Biochemist: Which surface does this antibody Fv cover on its target, a Desulfovibrio dinitrogenase iron-molybdenum cofactor biosynthesis domain-containing protein?

Structural biologist: A mostly helical patch, rich in acidic and aromatic side chains. Every structure and binding outcome here is computed, and none is measured.

Biochemist: The target sequence is: MKKILIALHGDEVSPRFDQTGEAWIGTIHDGAIMRRRNVVLPQASSEGLCHLAVTEGVDAIVCGGIEDEFYQYLHWKRITVYDNVIGPMEQVAQAYMEGSLAAGAVFTEGEQP

The starting design, numbered sequentially along each chain, is: VH: QVQLQQPGTDLVKPGASVKLSCKASGYTSTSLNIHWVKQRPGQGLEWIGNIFTSFEVANQNEKFKNKATLTVDKSSSTAYMHLSSLTSEDSAVYYCAIYINRHLYWGQGTTLTVSS VL: DIVMTQSQKFMSTSVGDRVSVTCKASQNVNNYVAWYQQKPGQSPKALIYSATNRVSGVPDRFTGSGSGTDFTLTISDVQSEDLTEYFCEQNLNGPYTFGGGTKLEIK

Folding the sequences together gives this model.
């Protein structure tokens, strides 16, 4: 099982790690979301979001822009950082489940098959 | 341009302690990941530890847990390494370095000589 | 601790040659490897980060390759100023560890 945190601004990846007030946390197994919840942070802060990621034991975090110290801190904690990601949270979560998510990815609004 | 200011040399007696400094300037953030590395003459590089300044959390190589203490003054962007119970084995160049843009920028190093 | 091994301590080469410095990790470090150059009396300077990415301002004759456990720094068209010492480093897990170094010397 894998656990992922997506930094949120509305229904999209937050553009700035340090301005993030809400996170989506999903537990993923075999390409499916087994659990999901939103967490509202008391105040937007890089330290607070790092703390949440560590205490939740996430394997990965998805965000927009992030300062080098916090990127390196998350790396030190063995958390994979997908930074500079743009797009709707649902598409980003889907890409992660498919194994196609990369740092710098840009997603458009969802397309129907 | 980032600059890391370290004193060039320090001479101390065996059994004493020393506090080495590393001041960062030319970088706009007090949010730094500062590393310390030891190099004895003719030897390789040995990682001592790091400190995340925003958290004031240090992580150390187990080999140095009783030798080195890492601290930071966030307001001055200055990191410190306190070395205790000095012996000749502690004579080395001590570098500080910081991560910027996913790679290290190194200071000039402090040459510490432990001599009676 | 992850051991980084540079099996050759010294390598002889000539200006204009192509030379490869190797580094082997004791376990998988993915791409979390950096390469540093150190000239006598100077501090190390980063050449390569994330195994393959050249640091800004580093000449394009320096290339990094490899992943997992086997890593290579290649210097094409060796210049006289390149005849110095090179270290690899893993930065996947603490304690971060360095290779023992490889000195390039004139043949």
């Amino acid at each position: 099982m894998k656990k992922i945190l997506i930094a949120l601004h509305g229904d999209e990846v937050s553009p700035r790690f340090d301005q993030t007030g809400e996170a989506w946390i999903g537990t993923i197994h075999d390409g499916a979301i087994m659990r999901r919840r939103n967490v509202v942070l008391p105040q937007a802060s890089s330290e607070g979001l790092c703390h949440l990621a560590v205490t939740e034991g996430v394997d990965a975090i998805v965000c927009g822009g992030i300062e080098d110290e916090f990127y390196q801190y998350l790396h030190w904690k063995r958390i994979t950082v997908y930074d500079n990601v743009i797009g709707p949270m649902e598409q980003v979560a889907q890409a992660y489940m498919e194994g196609s998510l990369a740092a710098g990815a840009v997603f458009t609004e969802g397309e129907q098959p | 341009q980032v600059q890391l200011q370290q004193p060039g040399t320090d001479l101390v007696k065996p059994g004493a302690s020393v506090k080495l400094s590393c001041k960062a300037s030319g970088y706009t953030s007090t949010s730094l990941n500062i590393h310390w590395v030891k190099q004895r003459p003719g030897q390789g590089l040995e990682w001592i530890g790091n400190i995340f300044t925003s958290f004031e959390v240090a992580n150390q190589n187990e080999k140095f847990k009783n030798k080195a203490t890492l601290t930071v003054d966030k307001s001055s962007s200055t990191a410190y390494m306190h070395l205790s119970s000095l012996t000749s084995e502690d004579s080395a160049v001590y570098y500080c370095a910081i991560y910027i843009n996913r790679h290290l920028y190194w200071g000039q190093g402090t040459t510490l000589t432990v001599s009676s | 601790d992850i051991v980084m091994t540079q099996s050759q301590k010294f390598m002889s080469t000539s200006v204009g040659d192509r030379v490869s410095v190797t580094c082997k990790a004791s376990q998988n470090v993915n791409n979390y490897v950096a390469w540093y150059q150190q000239k006598p009396g100077q501090s190390p300077k980063a050449l390569i980060y994330s195994a393959t990415n050249r640091v800004s301002g580093v000449p394009d004759r320096f290339t990094g390759s490899g992943s997992g456990t086997d890593f290579t720094l290649t210097i094409s068209d060796v210049q006289s100023e390149d005849l110095t010492e090179y270290f690899c480093e893993q930065n996947l897990n603490g304690p971060y560890t360095f290779g023992g170094g490889t000195k390039l010397e004139i043949k």

Take heavy-chain L32N with light-chain L92I. The first leucine's backbone hydrogen-bonds to target Glu69; the second grazes target His75. Does this mutant outperform the starting design?

Structural biologist: No, it is predicted to underperform. The Glu69 bond survives and light-chain Ile92 adds a backbone bond to His75, so the contacts don't explain the loss.

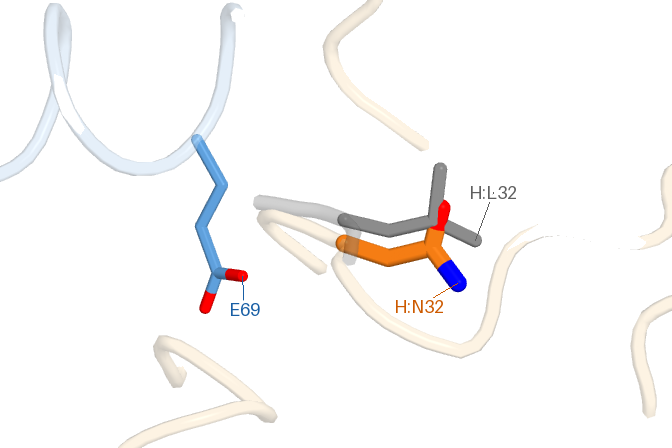
Heavy-chain L32N near target Glu69, with the old side chain gray, the new one orange and the target's residues blue. Only one of the repeated predictions is pictured each time, with dashes for its possible hydrogen bonds; the discussion ignores those that don't recur across predictions.

Biochemist: Heavy-chain Ser54 packs against target Glu47 and Phe70 and bonds to Glu69 through both backbone and side chain. With S54N, is binding tightened or loosened?

Structural biologist: Greatly loosened, by the look of the prediction, with no reliable pose. Serine's small hydroxyl probably fits where a longer amide cannot.

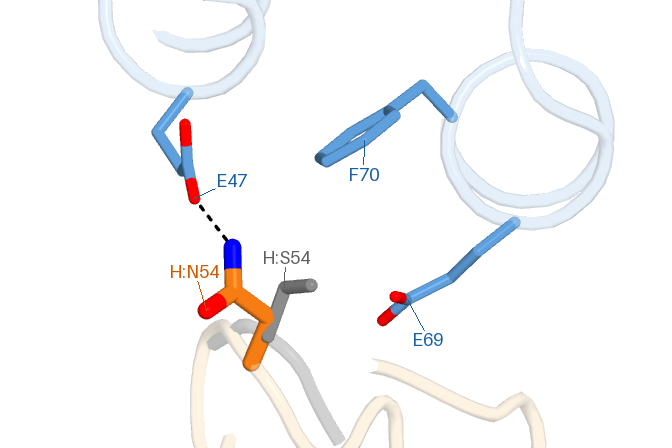
Heavy-chain S54N with target Glu47, Glu69 and Phe70.

Biochemist: Heavy-chain Phe55 rests on target Glu47, Cys50, Phe70 and Tyr73, while heavy-chain Arg102 brushes Tyr71. Do F55W and R102G cost us anything?

Structural biologist: Yes, much predicted binding is lost, and the docking becomes uncertain. Tryptophan may overfill the site, or glycine may slacken its loop; I can't separate them.

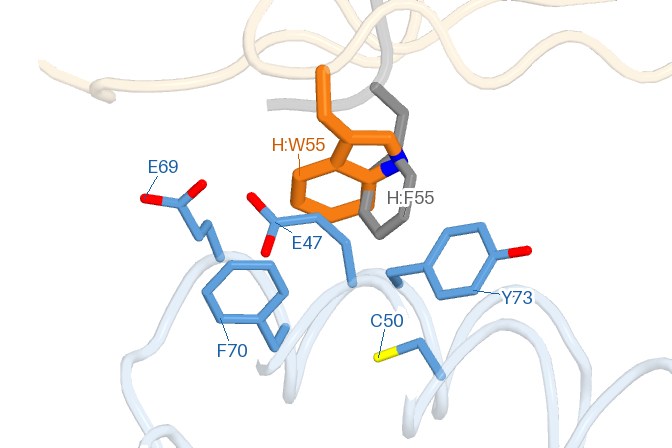
Heavy-chain F55W with target Glu47, Cys50, Glu69, Phe70 and Tyr73.

Biochemist: Light-chain Asn30 has no steady target contact. What's N30G likely to do to binding?

Structural biologist: Likely nothing, in the model. Glycine makes no lasting contact either.

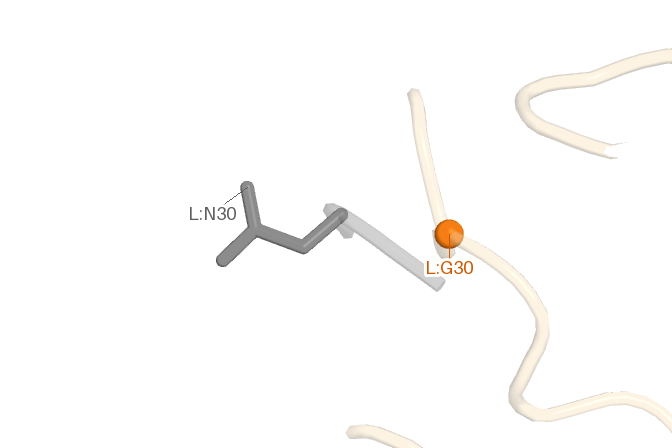
Light-chain N30G, with no target residue close enough to draw.

Biochemist: Heavy-chain Asn101 makes a backbone bond to target Asp68, next to the arginine brushing Tyr71. Would heavy-chain N101V with R102Q outcompete the working design, still our starting one?

Structural biologist: Plausibly not; the predictions look evenly matched. Valine's backbone bonds to target Gln72 instead, glutamine bonds to Tyr71, and heavy-chain Asn33 now packs against Gln72. The trades may simply balance.

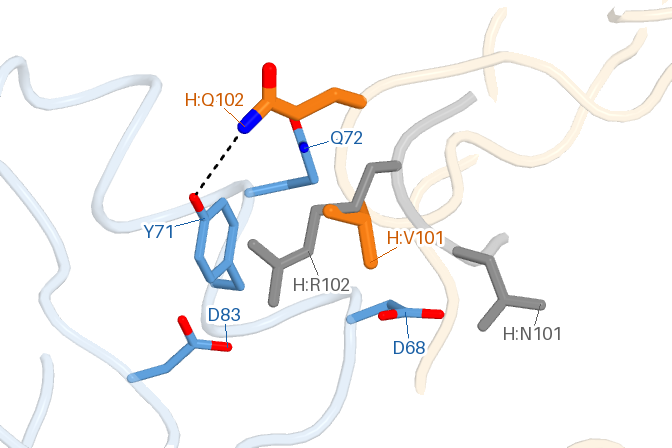
Heavy-chain R102Q and N101V with target Asp68, Tyr71, Gln72 and Asp83.

Biochemist: Light-chain Val55 lacks a stable target contact. Does V55A outperform the working design?

Structural biologist: No, they are expected to perform alike. Alanine doesn't engage the target either.

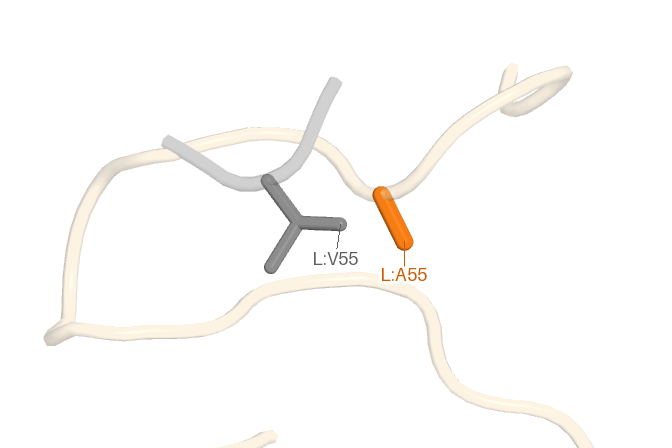
Light-chain V55A, with no target residue within drawing range.

Biochemist: Heavy-chain Phe52 lies against target Glu69, Gln72, Tyr73 and Trp76. With heavy-chain F52V plus S54N, replacing the serine bonded to Glu69, is binding tightened or loosened?

Structural biologist: Sharply loosened in the model, with no convincing pose. Valine offers less packing surface, but S54N alone does similar damage, so F52V's share is unknown.

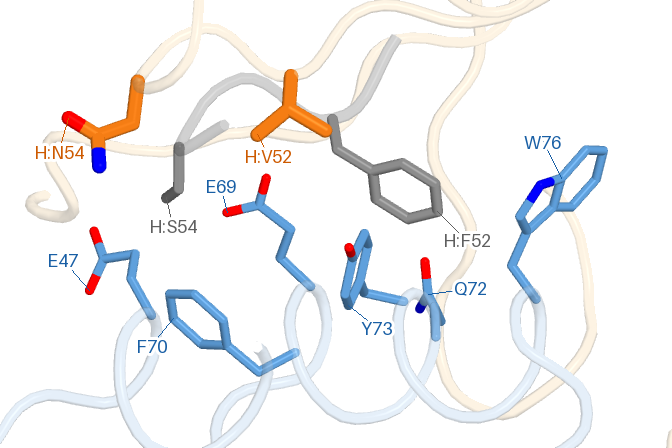
Heavy-chain F52V and S54N, laid onto the earlier design's pose, with target Glu47, Glu69, Phe70, Gln72, Tyr73 and Trp76.

Biochemist: Heavy-chain Thr53 has a backbone bond to target Glu69, and heavy-chain Tyr99 packs against Gln72. Do T53S and Y99M cost us anything?

Structural biologist: No, the mutant gains predicted binding and becomes the working design. Serine keeps the Glu69 bond, while methionine packs against Gln72 and adds a backbone bond to it. That bond may help, though neither substitution is isolated.

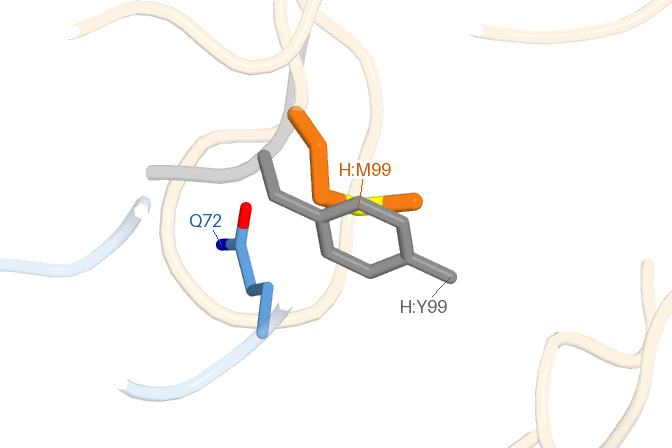
Heavy-chain Y99M with target Gln72.

Biochemist: Heavy-chain Ser53 now holds that Glu69 bond, and light-chain Leu92 skims target His75. What are heavy-chain S53I and light-chain L92T likely to do?

Structural biologist: Likely diminish binding, as modelled. Isoleucine keeps the bond and threonine's backbone bonds to His75, but heavy-chain Ser31 loses its packing on target Phe70. The bulkier isoleucine may nudge that neighboring loop, though either substitution could be responsible.

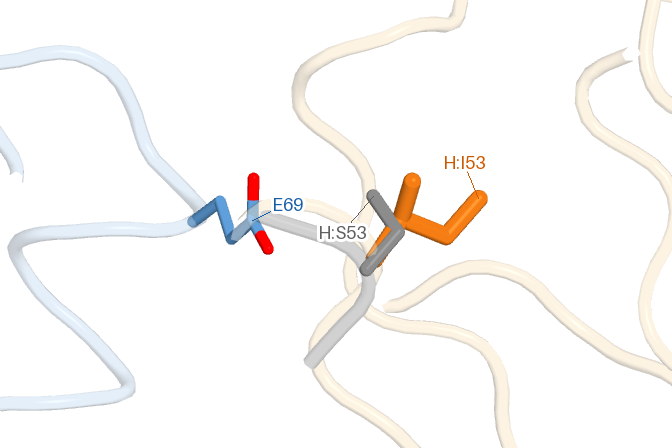
Heavy-chain S53I with target Glu69.

Biochemist: Heavy-chain Asn33 hydrogen-bonds to target Gln72. Would N33S outcompete the working design?

Structural biologist: No, the prediction suggests it would lose. Serine still bonds to Gln72, so the contacts offer no clear reason.

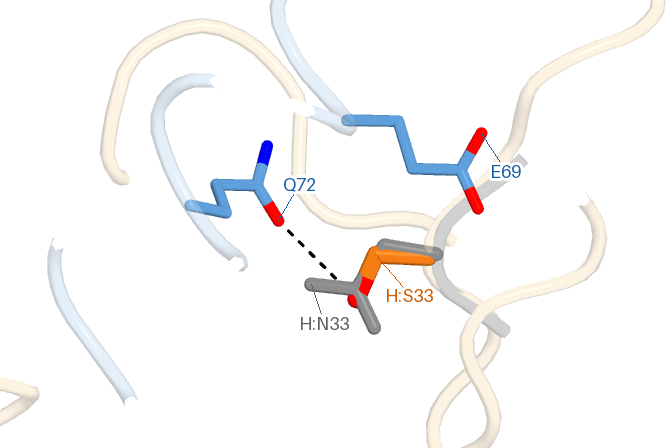
Heavy-chain N33S with target Glu69 and Gln72.

Biochemist: Now pair heavy-chain N33S with M99Y, where both old residues bond to target Gln72 and the methionine also packs against it. Does that outperform the working design?

Structural biologist: Yes, it is predicted to, and both substitutions carry forward. Heavy-chain Ser33 keeps the Gln72 bond and packs against target Glu69, while the tyrosine spreads over Asp68, Tyr71 and Gln72. Heavy-chain His35 gains a bond to Gln72, and heavy-chain Arg102 bonds to and packs against Tyr71. Since N33S alone fares worse, the pair seems to cooperate, perhaps because serine leaves room for the ring.

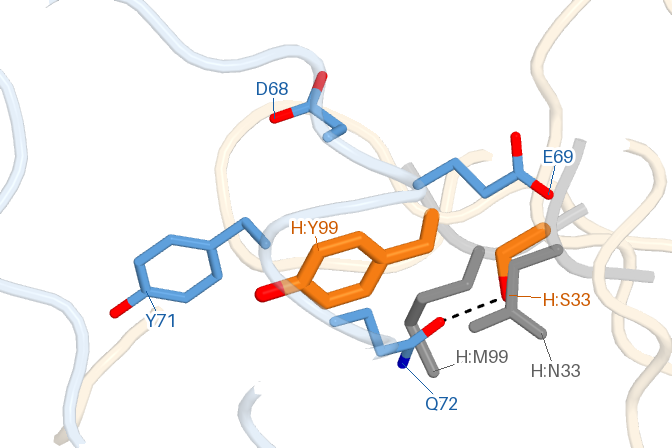
Heavy-chain M99Y and N33S with target Asp68, Glu69, Tyr71 and Gln72.

Biochemist: Heavy-chain Asn50 lightly touches target Gln72 and Trp76, and heavy-chain Ser54 still grips Glu69. With N50V and S54K, is binding tightened or loosened?

Structural biologist: Heavily loosened, going by the prediction, with no dependable pose. Lysine might seem suited to nearby glutamates, but like asparagine it is probably too large here. N50V may contribute too.

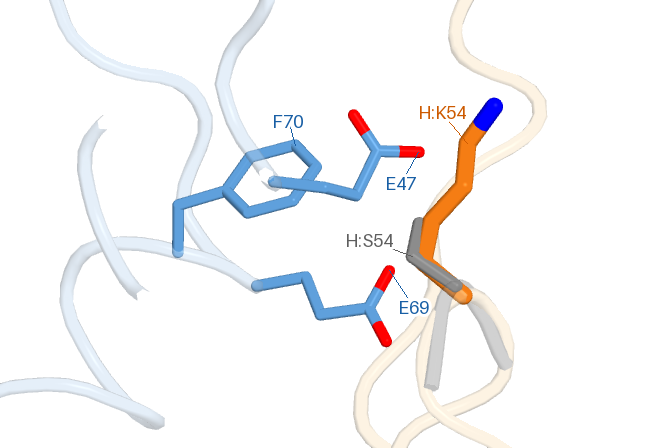
Heavy-chain S54K with target Glu47, Glu69 and Phe70.

Biochemist: Heavy-chain Ser29 bonds to target Glu67, and light-chain Tyr32 packs against His75. Do heavy-chain S29G and light-chain Y32F cost us anything?

Structural biologist: Yes, computed binding drops. Phenylalanine keeps the His75 packing and light-chain Asn91 gains a backbone bond there, but glycine loses Glu67. Either missing hydroxyl could matter, though the serine's has the clearer role.

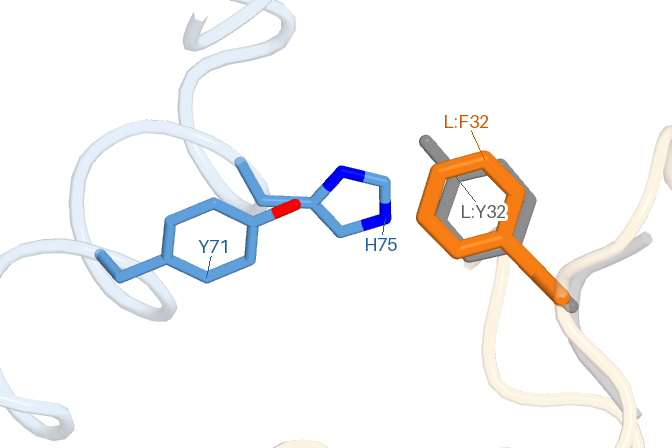
Light-chain Y32F with target Tyr71 and His75.

Biochemist: Heavy-chain Leu32 has its backbone bond to target Glu69, and heavy-chain Phe52 spans Glu69, Gln72, Tyr73 and Trp76. What are L32N and F52K likely to do?

Structural biologist: Likely diminish predicted binding severely; no trustworthy pose emerges. An earlier L32N mutant keeps its pose, so I suspect the lysine, which puts a charge where a flat ring meets aromatic neighbors.

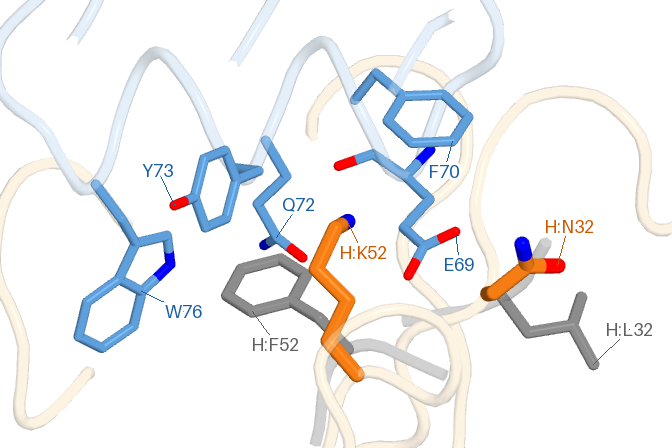
Heavy-chain F52K and L32N, laid onto the earlier design's pose, with target Glu69, Phe70, Gln72, Tyr73 and Trp76.

Biochemist: Light-chain Val55 still has no steady partner on the target. Would V55A outcompete the present working design?

Structural biologist: Plausibly not; they look evenly matched in the model, with alanine again off the interface.

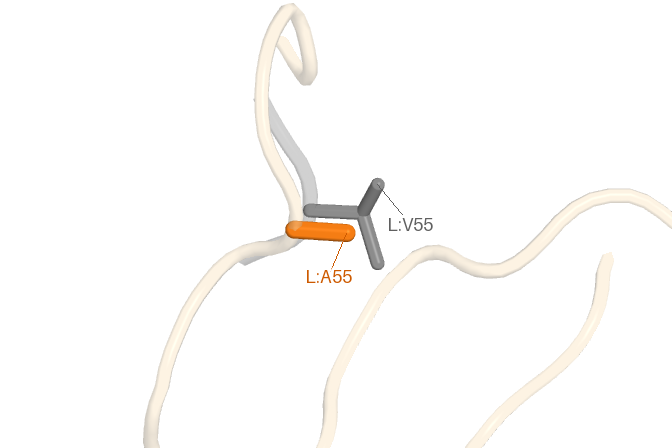
Light-chain V55A, with no target residue near enough to show.

Biochemist: Heavy-chain Ser33 contacts target Glu69 and Gln72, and light-chain Tyr32 leans on His75. Does heavy-chain S33Q with light-chain Y32R outperform the working design?

Structural biologist: No, it is predicted to underperform badly, with no settled pose. Glutamine may crowd heavy-chain Tyr99, or arginine may replace the ring poorly.

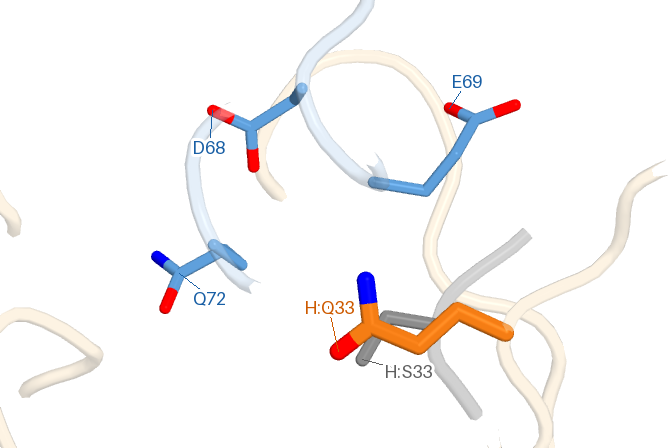
Heavy-chain S33Q with target Asp68, Glu69 and Gln72.

Biochemist: Heavy-chain Ile100 grazes target Asp68. Heavy-chain Arg102 bonds to and packs against Tyr71, and forms a salt bridge with Asp83. With I100K and R102F, is binding tightened or loosened?

Structural biologist: Loosened, as computed. Lysine only grazes Asp68, and phenylalanine keeps just the Tyr71 packing. Heavy-chain Tyr99 also loses Tyr71, and light-chain Leu92 loses a backbone bond to target His75. Arginine's lost polar contacts may matter, although an earlier mutant tolerates glutamine there and I100K isn't excluded.

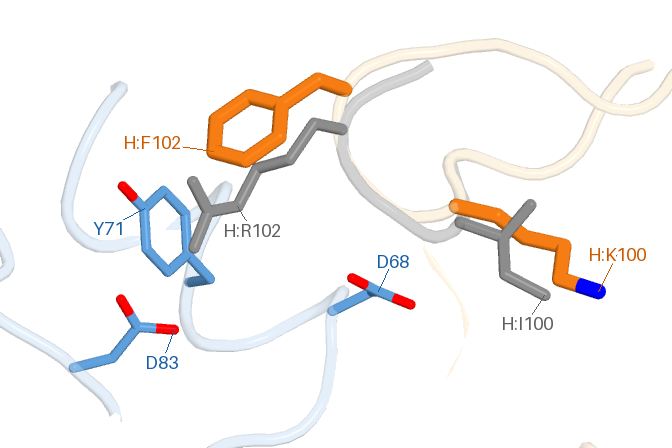
Heavy-chain R102F and I100K with target Asp68, Tyr71 and Asp83.

Biochemist: Light-chain Pro95 makes no consistent target contact. Does P95I cost us anything?

Structural biologist: No, it gains predicted binding and is kept. Isoleucine makes no steady contact itself, but removing proline's constraint may let the loop resettle. Light-chain Asn93 takes over the backbone bond to target His75 from light-chain Leu92 and packs against Arg78. Heavy-chain Val57 now meets target Trp76, while heavy-chain Trp47 and light-chain Tyr96 leave it.

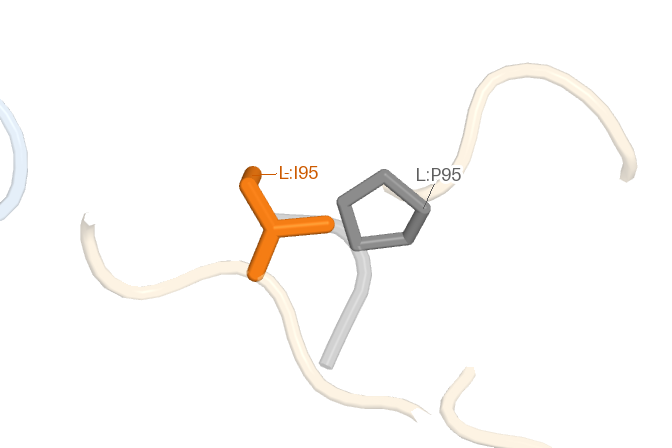
Light-chain P95I, with the old binder laid onto the new pose and no target residue close enough to draw.

Biochemist: Which design comes out best overall?

Structural biologist: That last mutant, which differs from the start by heavy-chain N33S and T53S and light-chain P95I. Its predicted binding is far better, and its modelled interface is confident.

Its sequence is: VH: QVQLQQPGTDLVKPGASVKLSCKASGYTSTSLSIHWVKQRPGQGLEWIGNIFSSFEVANQNEKFKNKATLTVDKSSSTAYMHLSSLTSEDSAVYYCAIYINRHLYWGQGTTLTVSS VL: DIVMTQSQKFMSTSVGDRVSVTCKASQNVNNYVAWYQQKPGQSPKALIYSATNRVSGVPDRFTGSGSGTDFTLTISDVQSEDLTEYFCEQNLNGIYTFGGGTKLEIK

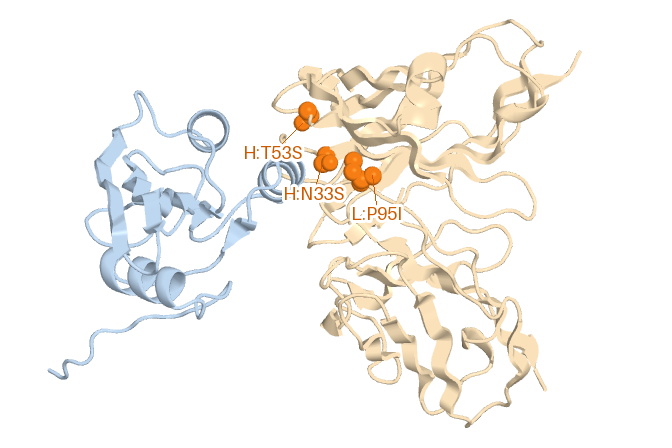
The final complex, target pale blue and binder pale orange, with side chains that differ from the start as orange spheres.

Biochemist: So what does this target want from a binder?

Structural biologist: The predictions favor small hydroxyl side chains around target Glu67 and Glu69, supplied by heavy-chain Ser29, Ser31, Ser53 and especially Ser54. They favor heavy-chain Phe52 and Phe55 against the aromatic patch of target Phe70, Tyr73 and Trp76. Target Gln72 suits heavy-chain Ser33 paired with Tyr99, and heavy-chain Arg102 complements target Asp68 and Asp83. At the edge, they favor a ring at light-chain 32 against target His75, and isoleucine over proline at light-chain 95.

They argue most directly against enlarging heavy-chain Ser54. With less certainty, since those substitutions come in pairs, they also disfavor replacing either phenylalanine or putting bulk at heavy-chain 33 or 53.